The starting design is a nanobody (VHH) directed at an SH3 domain-containing protein from Actinomadura. All structures and effects on binding described here come from structure prediction, and none from laboratory measurement.

Target sequence: MRSTIRTGIALSISGLATGGLALLAPASEAQVTTAPTSVAVAQRPPVCRYTVEARHGLHVRQKPGGRILGVLPNGKIIFADCRATHGWVQLRGGVKQKFVGKYVAHRYLARY

Starting binder: EVQLVESGGGLVQAGGSLRLSCVASGIIIAYSLLAWYRQPPGNERDWVATIMRGRAHYADSVKGRFTVSRDNAKNTLYLQMNSLEPEDTATYYCWDSLAMIWGQGTLVTVSS

Predicted complex (target, then binder):
Amino acid sequence: MRSTIRTGIALSISGLATGGLALLAPASEAQVTTAPTSVAVAQRPPVCRYTVEARHGLHVRQKPGGRILGVLPNGKIIFADCRATHGWVQLRGGVKQKFVGKYVAHRYLARY
Amino acid sequence: EVQLVESGGGLVQAGGSLRLSCVASGIIIAYSLLAWYRQPPGNERDWVATIMRGRAHYADSVKGRFTVSRDNAKNTLYLQMNSLEPEDTATYYCWDSLAMIWGQGTLVTVSS
Repeated sequence: MRSTIRTGIALSISGLATGGLALLAPASEAQVTTAPTSVAVAQRPPVCRYTVEARHGLHVRQKPGGRILGVLPNGKIIFADCRATHGWVQLRGGVKQKFVGKYVAHRYLARY
Repeated sequence: EVQLVESGGGLVQAGGSLRLSCVASGIIIAYSLLAWYRQPPGNERDWVATIMRGRAHYADSVKGRFTVSRDNAKNTLYLQMNSLEPEDTATYYCWDSLAMIWGQGTLVTVSS
């Protein structure tokens, strides 16, 4: 009952006295993992710079092919994913906040 | 934990200058698409400037007056604002496209 906490701690001890073999190079390297798993920034697709080439403007959509949220003017410089998925790219920058993360048809974008 | 913290806002007379800072932690800004946005009172958050790999782009309303830059050693994004106008009054936000995270904002008030 009260002696519940099985002193798993005891093991931690293992750390202290156990010289044996532990001296081989790297005991200390085990702690190197204190290096933070720095920010994982690499999981996002690359972002490209585009000019909008749509004479009457380019619809911004909630989802690929979905509800229209607004229009980007012809000639606007914007930032979006470099790769399209089924002809659509996600907006990443150069647009109003409400359009960040929303979609436009890639065919109306020219690399810039 | 990823954080962006803006500072440098305040009250300034029309024609004056301010420099905003955005200090990032938990990410390496050198590899990011970073942006400044602003939200005028009672309005939506609008794009101001973007920097990616040393290239900067600006909204037409601030072109020639504002300069975005970054110091990779300090992991800090800057916005130098010159020739300020009352219409520049807003809360200014830092945004990182890779982390998809906003800062808390810093208020800039430009008085006539």

Residues are numbered sequentially along each chain, without an antibody numbering scheme. The binder engages the target through both its loops and its framework. L33 in CDR1 and T50, M52 and H57 in CDR2 cover a strand surface formed by target V47, R49, I77 and F79, with binder R55 near target R49. In CDR3, W95 rests against target V100 and L98 against target R44. Framework residues Y37, E44, R45, W47 and W102 meet the target segment from G94 to K98.

## Round 1: W95→T

According to the structural model, W95→T in CDR3 increases binding to the target. The tryptophan lies against target V100, whereas the smaller threonine makes no lasting contact. Nearby, binder D96 gains a salt bridge with target R44, and binder L98 trades its backbone hydrogen bond to that arginine for packing against target V47 and R92. The benefit may therefore come from the loop resettling. This variant becomes the parent sequence.

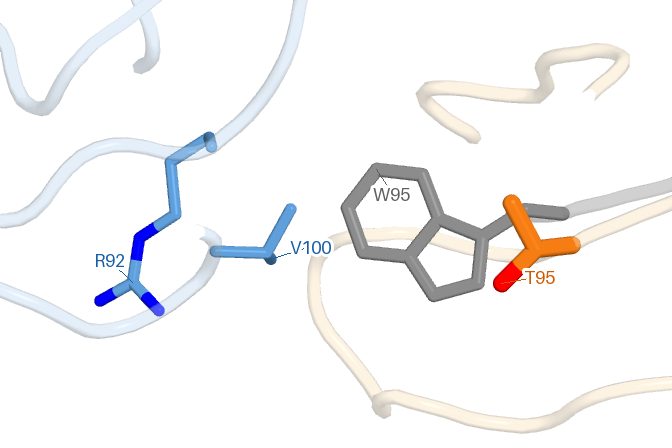
W95→T near target R92 and V100, with the old side chain in gray, the new one in orange and target residues in blue. Throughout, dashed lines are the polar contacts of just the one model drawn; the text follows the consensus of the predictions, so the two can differ.

## Round 2: S97→E and M100→L

Next to the parent sequence, the variant with S97→E and M100→L in CDR3 is predicted to bind worse. Binder S97 hydrogen-bonds to the backbone of target R92, while glutamate only leans against that residue. At binder position 100, methionine and leucine both just graze target V100. The lost hydrogen bond is a plausible cause, but the mutations are not tested separately. Neither is kept.

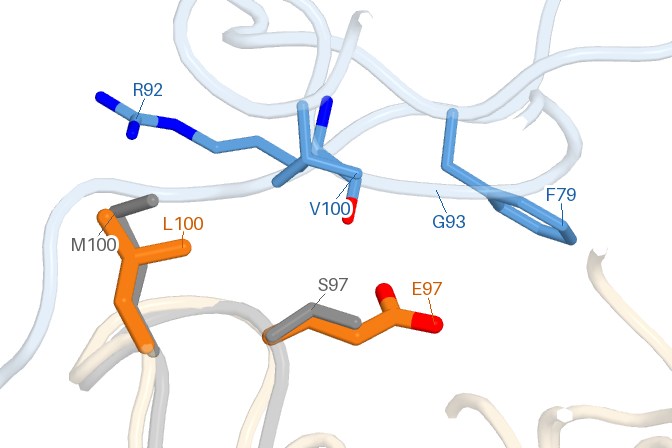
S97→E and M100→L with target F79, R92, G93 and V100.

## Round 3: D96→T

According to the prediction, the D96→T variant binds the target worse than the parent sequence. The CDR3 aspartate forms a salt bridge with target R44, and the neutral threonine finds no stable partner. This suggests that the charge pair supports the interface, and D96 stays.

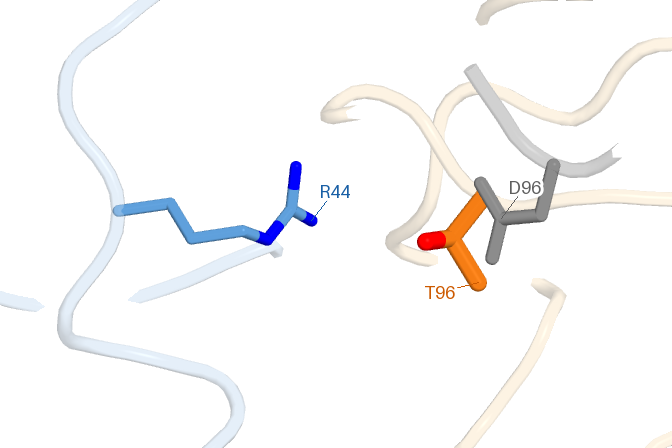
D96→T beside target R44.

## Round 4: L33→R

Put simply, L33→R in CDR1 is expected to make this binder stick to the target far less tightly. The leucine nestles against target V47 and R92, and with arginine the model cannot place the binder reliably. A long, positive side chain probably suits neither the nonpolar valine nor the neighboring arginine. L33 is retained.

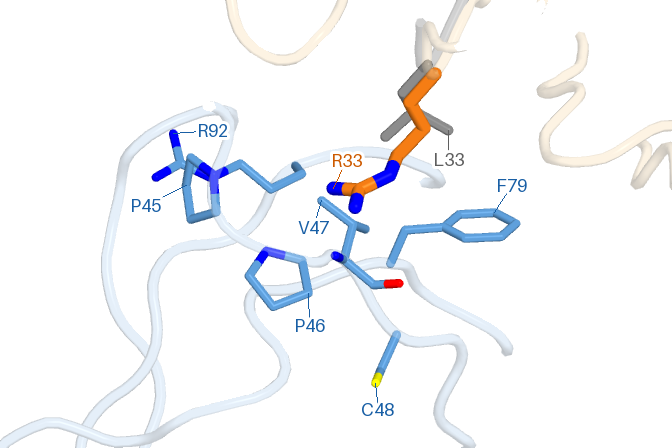
L33→R, laid onto the parent's pose, among target residues including V47, F79 and R92.

## Round 5: R55→E and D96→A

According to the structural model, combining R55→E in CDR2 with D96→A in CDR3 decreases binding. Glutamate replaces the like-charge pairing of binder R55 and target R49 with a salt bridge. Alanine, however, gives up the salt bridge to target R44, and binder S97 loses its hydrogen bond to the backbone of target R92. Given round 3, the CDR3 losses may outweigh any benefit at position 55. The pair is discarded.

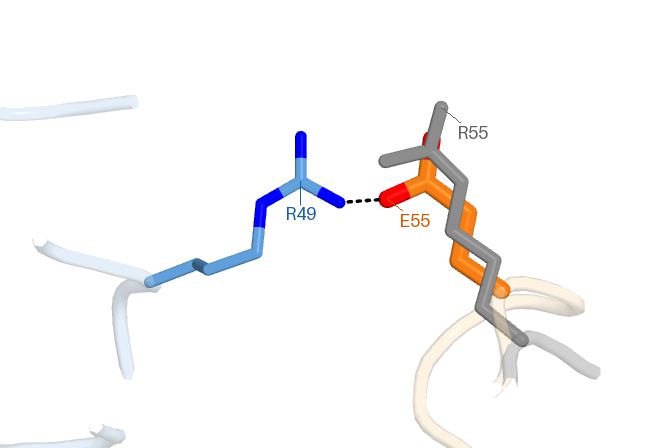
R55→E beside target R49.

## Round 6: Y31→N

Next to the parent sequence, the Y31→N variant is predicted to bind about equally well. This CDR1 tyrosine has no persistent target contact, and asparagine only brushes target R44. The position appears peripheral, and the parent sequence is unchanged.

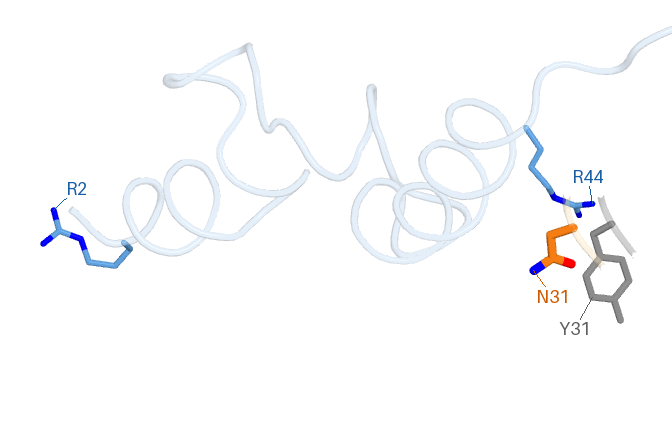
Y31→N with target R2 and R44.

## Round 7: S32→T

According to the prediction, the S32→T variant binds much as the parent sequence does. The CDR1 serine skims target R44, and threonine forms a hydrogen bond to it, but binder L33 loses contact with target V47. The gain and loss may cancel. The mutation is not adopted.

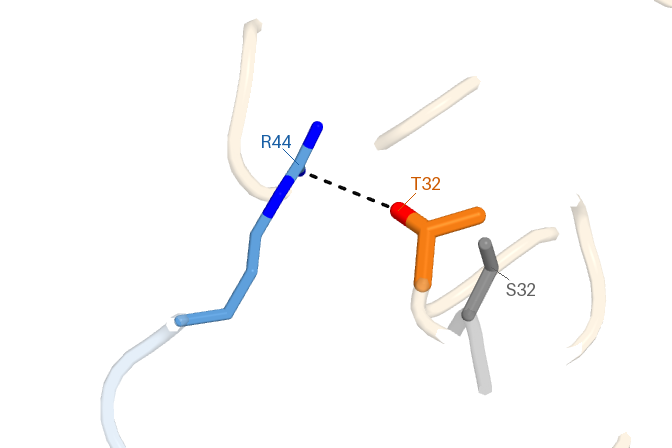
S32→T beside target R44.

## Round 8: S32→Q

Put simply, S32→Q is expected to leave this binder sticking about as tightly as before. Glutamine is longer than serine but makes the same glancing contact with target R44. Position 32 seems to tolerate different polar side chains without rewarding them, and serine stays.

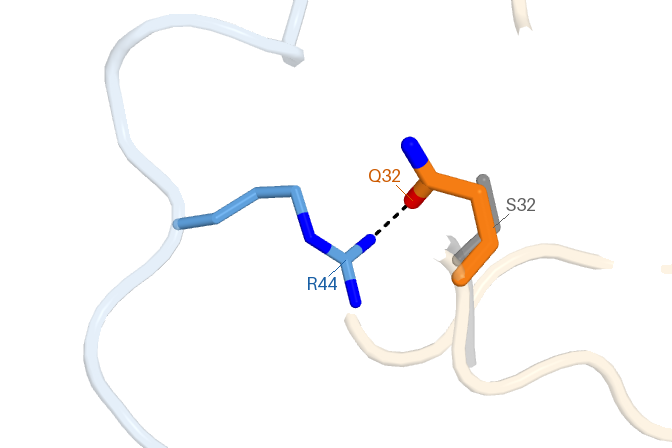
S32→Q beside target R44, with the old binder laid onto the new pose.

## Round 9: M52→F

According to the structural model, M52→F in CDR2 increases binding to the target. Methionine sits against target V47 and F79. Phenylalanine keeps those contacts and extends them to target C48 and R49, although binder L33 loses touch with target V47. A broad, rigid ring plausibly covers this largely nonpolar strand surface better than a flexible chain. F52 enters the parent sequence alongside T95.

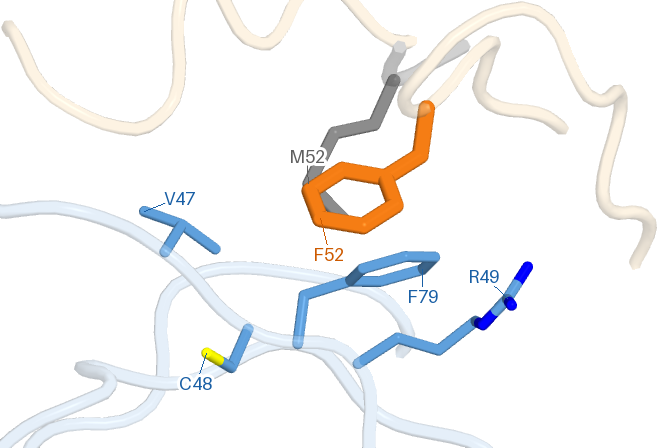
M52→F against target V47, C48, R49 and F79.

## Round 10: Y31→G and S32→V

Next to the parent sequence, the variant with Y31→G and S32→V in CDR1 is predicted to bind worse. Local changes are minor: glycine drops a faint contact with target V41, and valine, like serine, only grazes target R44.

Farther away, binder R45 loses its backbone hydrogen bond with target Q97, and binder D46 loses one to the backbone of target K96. Binder L33 moves from target R92 to F79, while binder Y37 and R55 gain packing against target K96 and R49, respectively. The lost framework bonds may explain the decline, but it cannot be assigned to either mutation. Both are dropped.

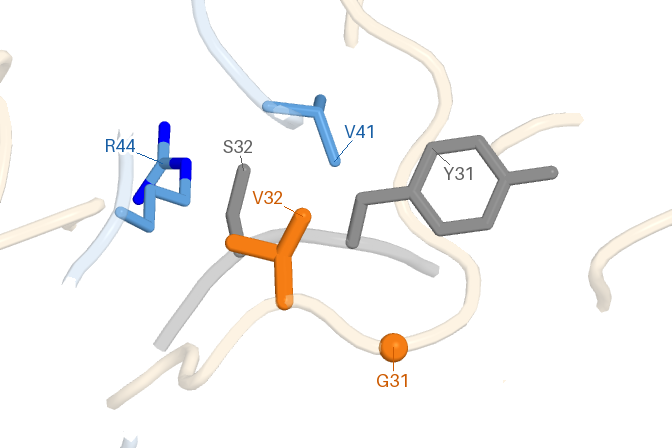
Y31→G and S32→V with target V41 and R44.

## Round 11: F52→K

According to the prediction, the F52→K variant binds far worse than the parent sequence. The ring's coverage of target V47, C48, R49 and F79 gives way to a complex with no dependable orientation. Lysine probably fails because it brings a positive charge onto a nonpolar patch beside an arginine. F52 stays.

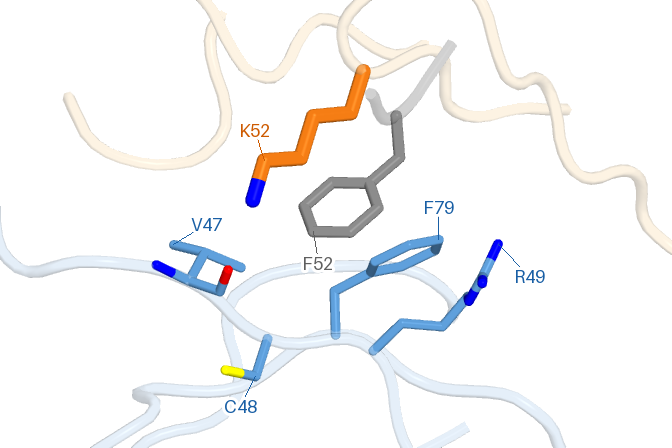
F52→K, laid onto the parent's pose, with target V47, C48, R49 and F79.

## Round 12: F52→L and D96→E

Put simply, F52→L with D96→E is expected to leave the binder sticking about as tightly as before. Leucine retains only target F79 from the ring's footprint, while glutamate preserves the salt bridge with target R44. The pose shifts, bringing binder L33 from target R92 to V47 and binder W47 against target F79. These contacts may compensate for the smaller side chain. The pair conserves nonpolar character and negative charge and appears tolerated, but it is not carried forward.

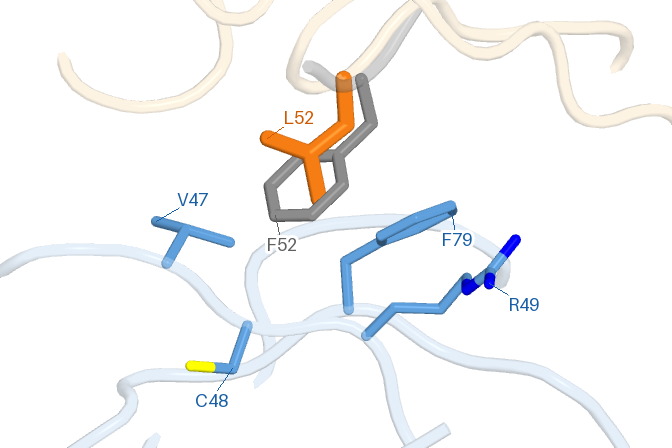
F52→L with target V47, C48, R49 and F79.

## Round 13: H57→Y and D96→T

According to the structural model, H57→Y in CDR2 together with D96→T greatly decreases binding. Tyrosine keeps the histidine's hydrogen bond to target R49 and its packing against target R49 and F79, and also reaches target I77. Threonine again removes the salt bridge with target R44. In addition, binder D46 loses its hold on target K96, and binder L33 moves from target R92 to F79.

The missing salt bridge probably contributes, but the drop exceeds that for D96→T alone on an earlier parent, and the tyrosine's own contacts do not explain the difference. Neither mutation is kept.

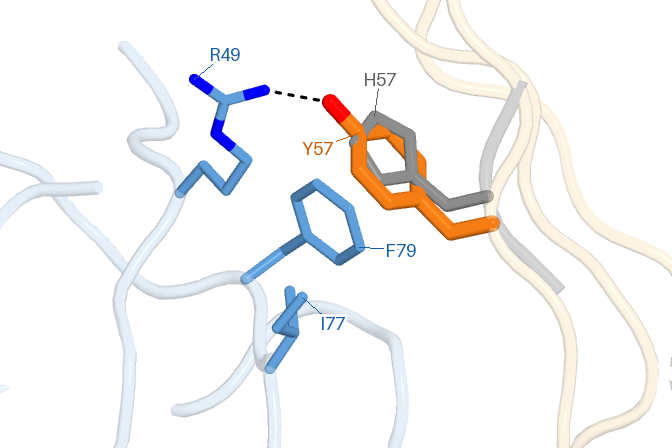
H57→Y with target R49, I77 and F79.

## Round 14: F52→P and R55→K

Next to the parent sequence, the variant with F52→P and R55→K is predicted to bind far worse. The model finds no reliable binding mode. Proline removes the ring that spans target V47 to R49 and F79, and it may distort CDR2, while lysine keeps a positive charge at the position facing target R49. Proline is the likelier cause, though it is not isolated. Both are set aside.

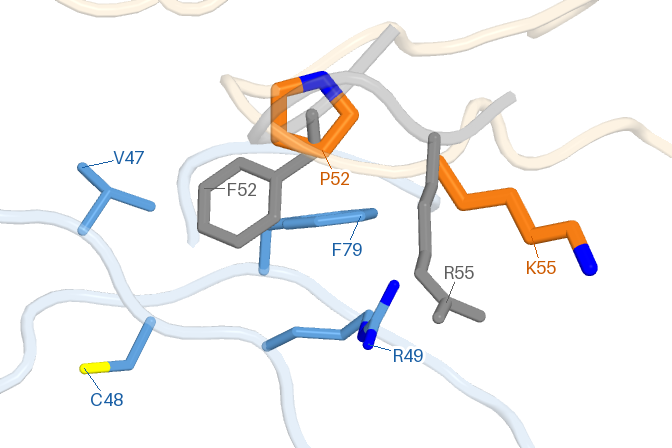
F52→P and R55→K, with target V47, C48, R49 and F79.

## Round 15: D96→G

According to the prediction, the D96→G variant binds far worse than the parent sequence. Glycine cannot form the salt bridge with target R44, and the binder's placement becomes uncertain. Added CDR3 flexibility may compound the loss of charge. D96 again stays.

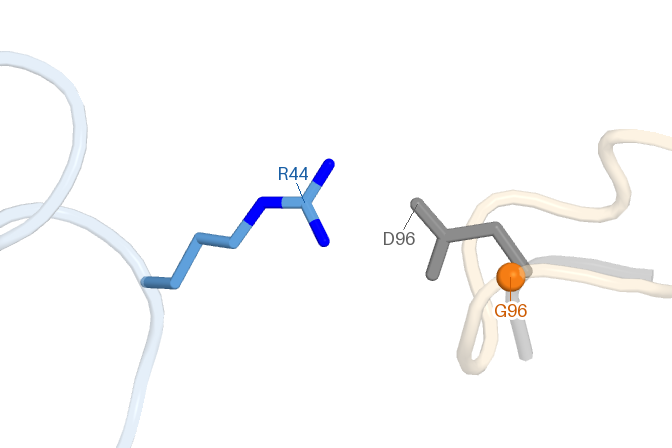
D96→G beside target R44, with the variant laid onto the parent's pose.

## Round 16: R55→E and T95→F

Put simply, R55→E with T95→F is expected to make this binder stick far more tightly. Glutamate turns the like-charge pairing with target R49 into a salt bridge, this time with binder D96 intact. Phenylalanine reaches target V100, which threonine does not engage. Binder L33 settles against target V47 and F79, and the backbone of binder S97 hydrogen-bonds to target R92. Binder L33 and L98 lose packing against that arginine, as does binder Y37 against target Q97.

The credit cannot be divided between the mutations. Since tryptophan also touches target V100 yet fares worse than threonine, that contact alone is unlikely to be the explanation. E55 and F95 join the parent sequence.

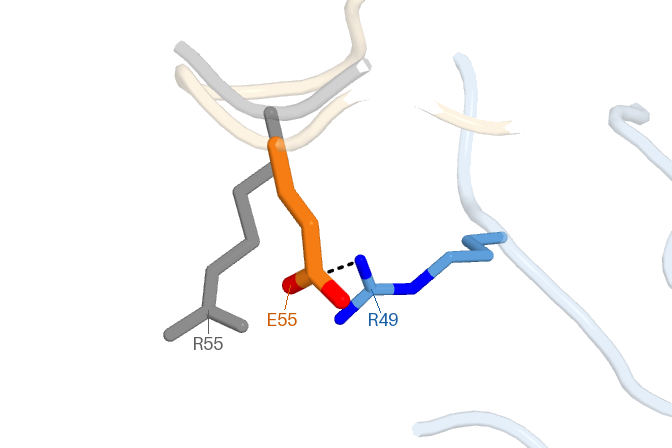
R55→E with target R49.

## Round 17: L98→N

According to the structural model, L98→N in CDR3 increases binding to the target. Leucine rests against target V47. Asparagine instead lies along target R44, hydrogen-bonds to it and to the backbone of target P45, and bonds to target R92 through its own backbone. Binder S32 also gains a hydrogen bond to target R44, and binder M100 gains packing against target Q90 and G101. A small amide, able to donate and accept hydrogen bonds, seems to suit this polar edge better than a hydrocarbon. N98 is kept.

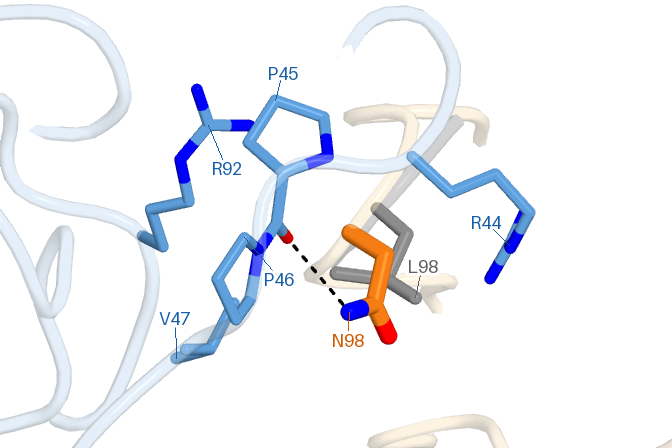
L98→N with target R44, P45, P46, V47 and R92.

## The final design

The best design carries M52→F, R55→E, W95→F (by way of threonine) and L98→N. It is predicted to bind far better than the starting design, and its interface is modelled with confidence.

Final binder: EVQLVESGGGLVQAGGSLRLSCVASGIIIAYSLLAWYRQPPGNERDWVATIFRGEAHYADSVKGRFTVSRDNAKNTLYLQMNSLEPEDTATYYCFDSNAMIWGQGTLVTVSS

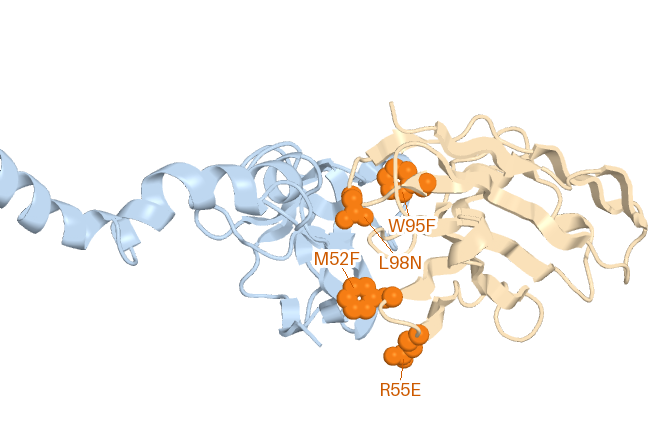
The final complex, with the target in pale blue, the binder in pale orange and side chains that differ from the start as orange spheres.

## What the target wants

The predictions favor a nonpolar center with acidic and polar partners for the surrounding arginines. Over target V47 and F79, they favor leucine at binder position 33 and a hydrophobic residue at 52, where phenylalanine outperforms methionine. Target R44 calls for an acid at binder position 96 and is well served by asparagine at 98. Glutamate at binder position 55, opposite target R49, and phenylalanine at 95, against target V100, are favored as a pair.

The best model also retains binder H57 against target R49 and F79, binder S97 at target R92, and the framework contacts of binder Y37 and E44 to W47 with target G94 to K98, although none of these is tested alone. Polar substitutions at binder positions 31 and 32 make little predicted difference. The predictions argue against a positive charge at binder position 33 or 52 and against any neutral replacement tried at 96, especially glycine. Less certainly, they also disfavor proline at 52.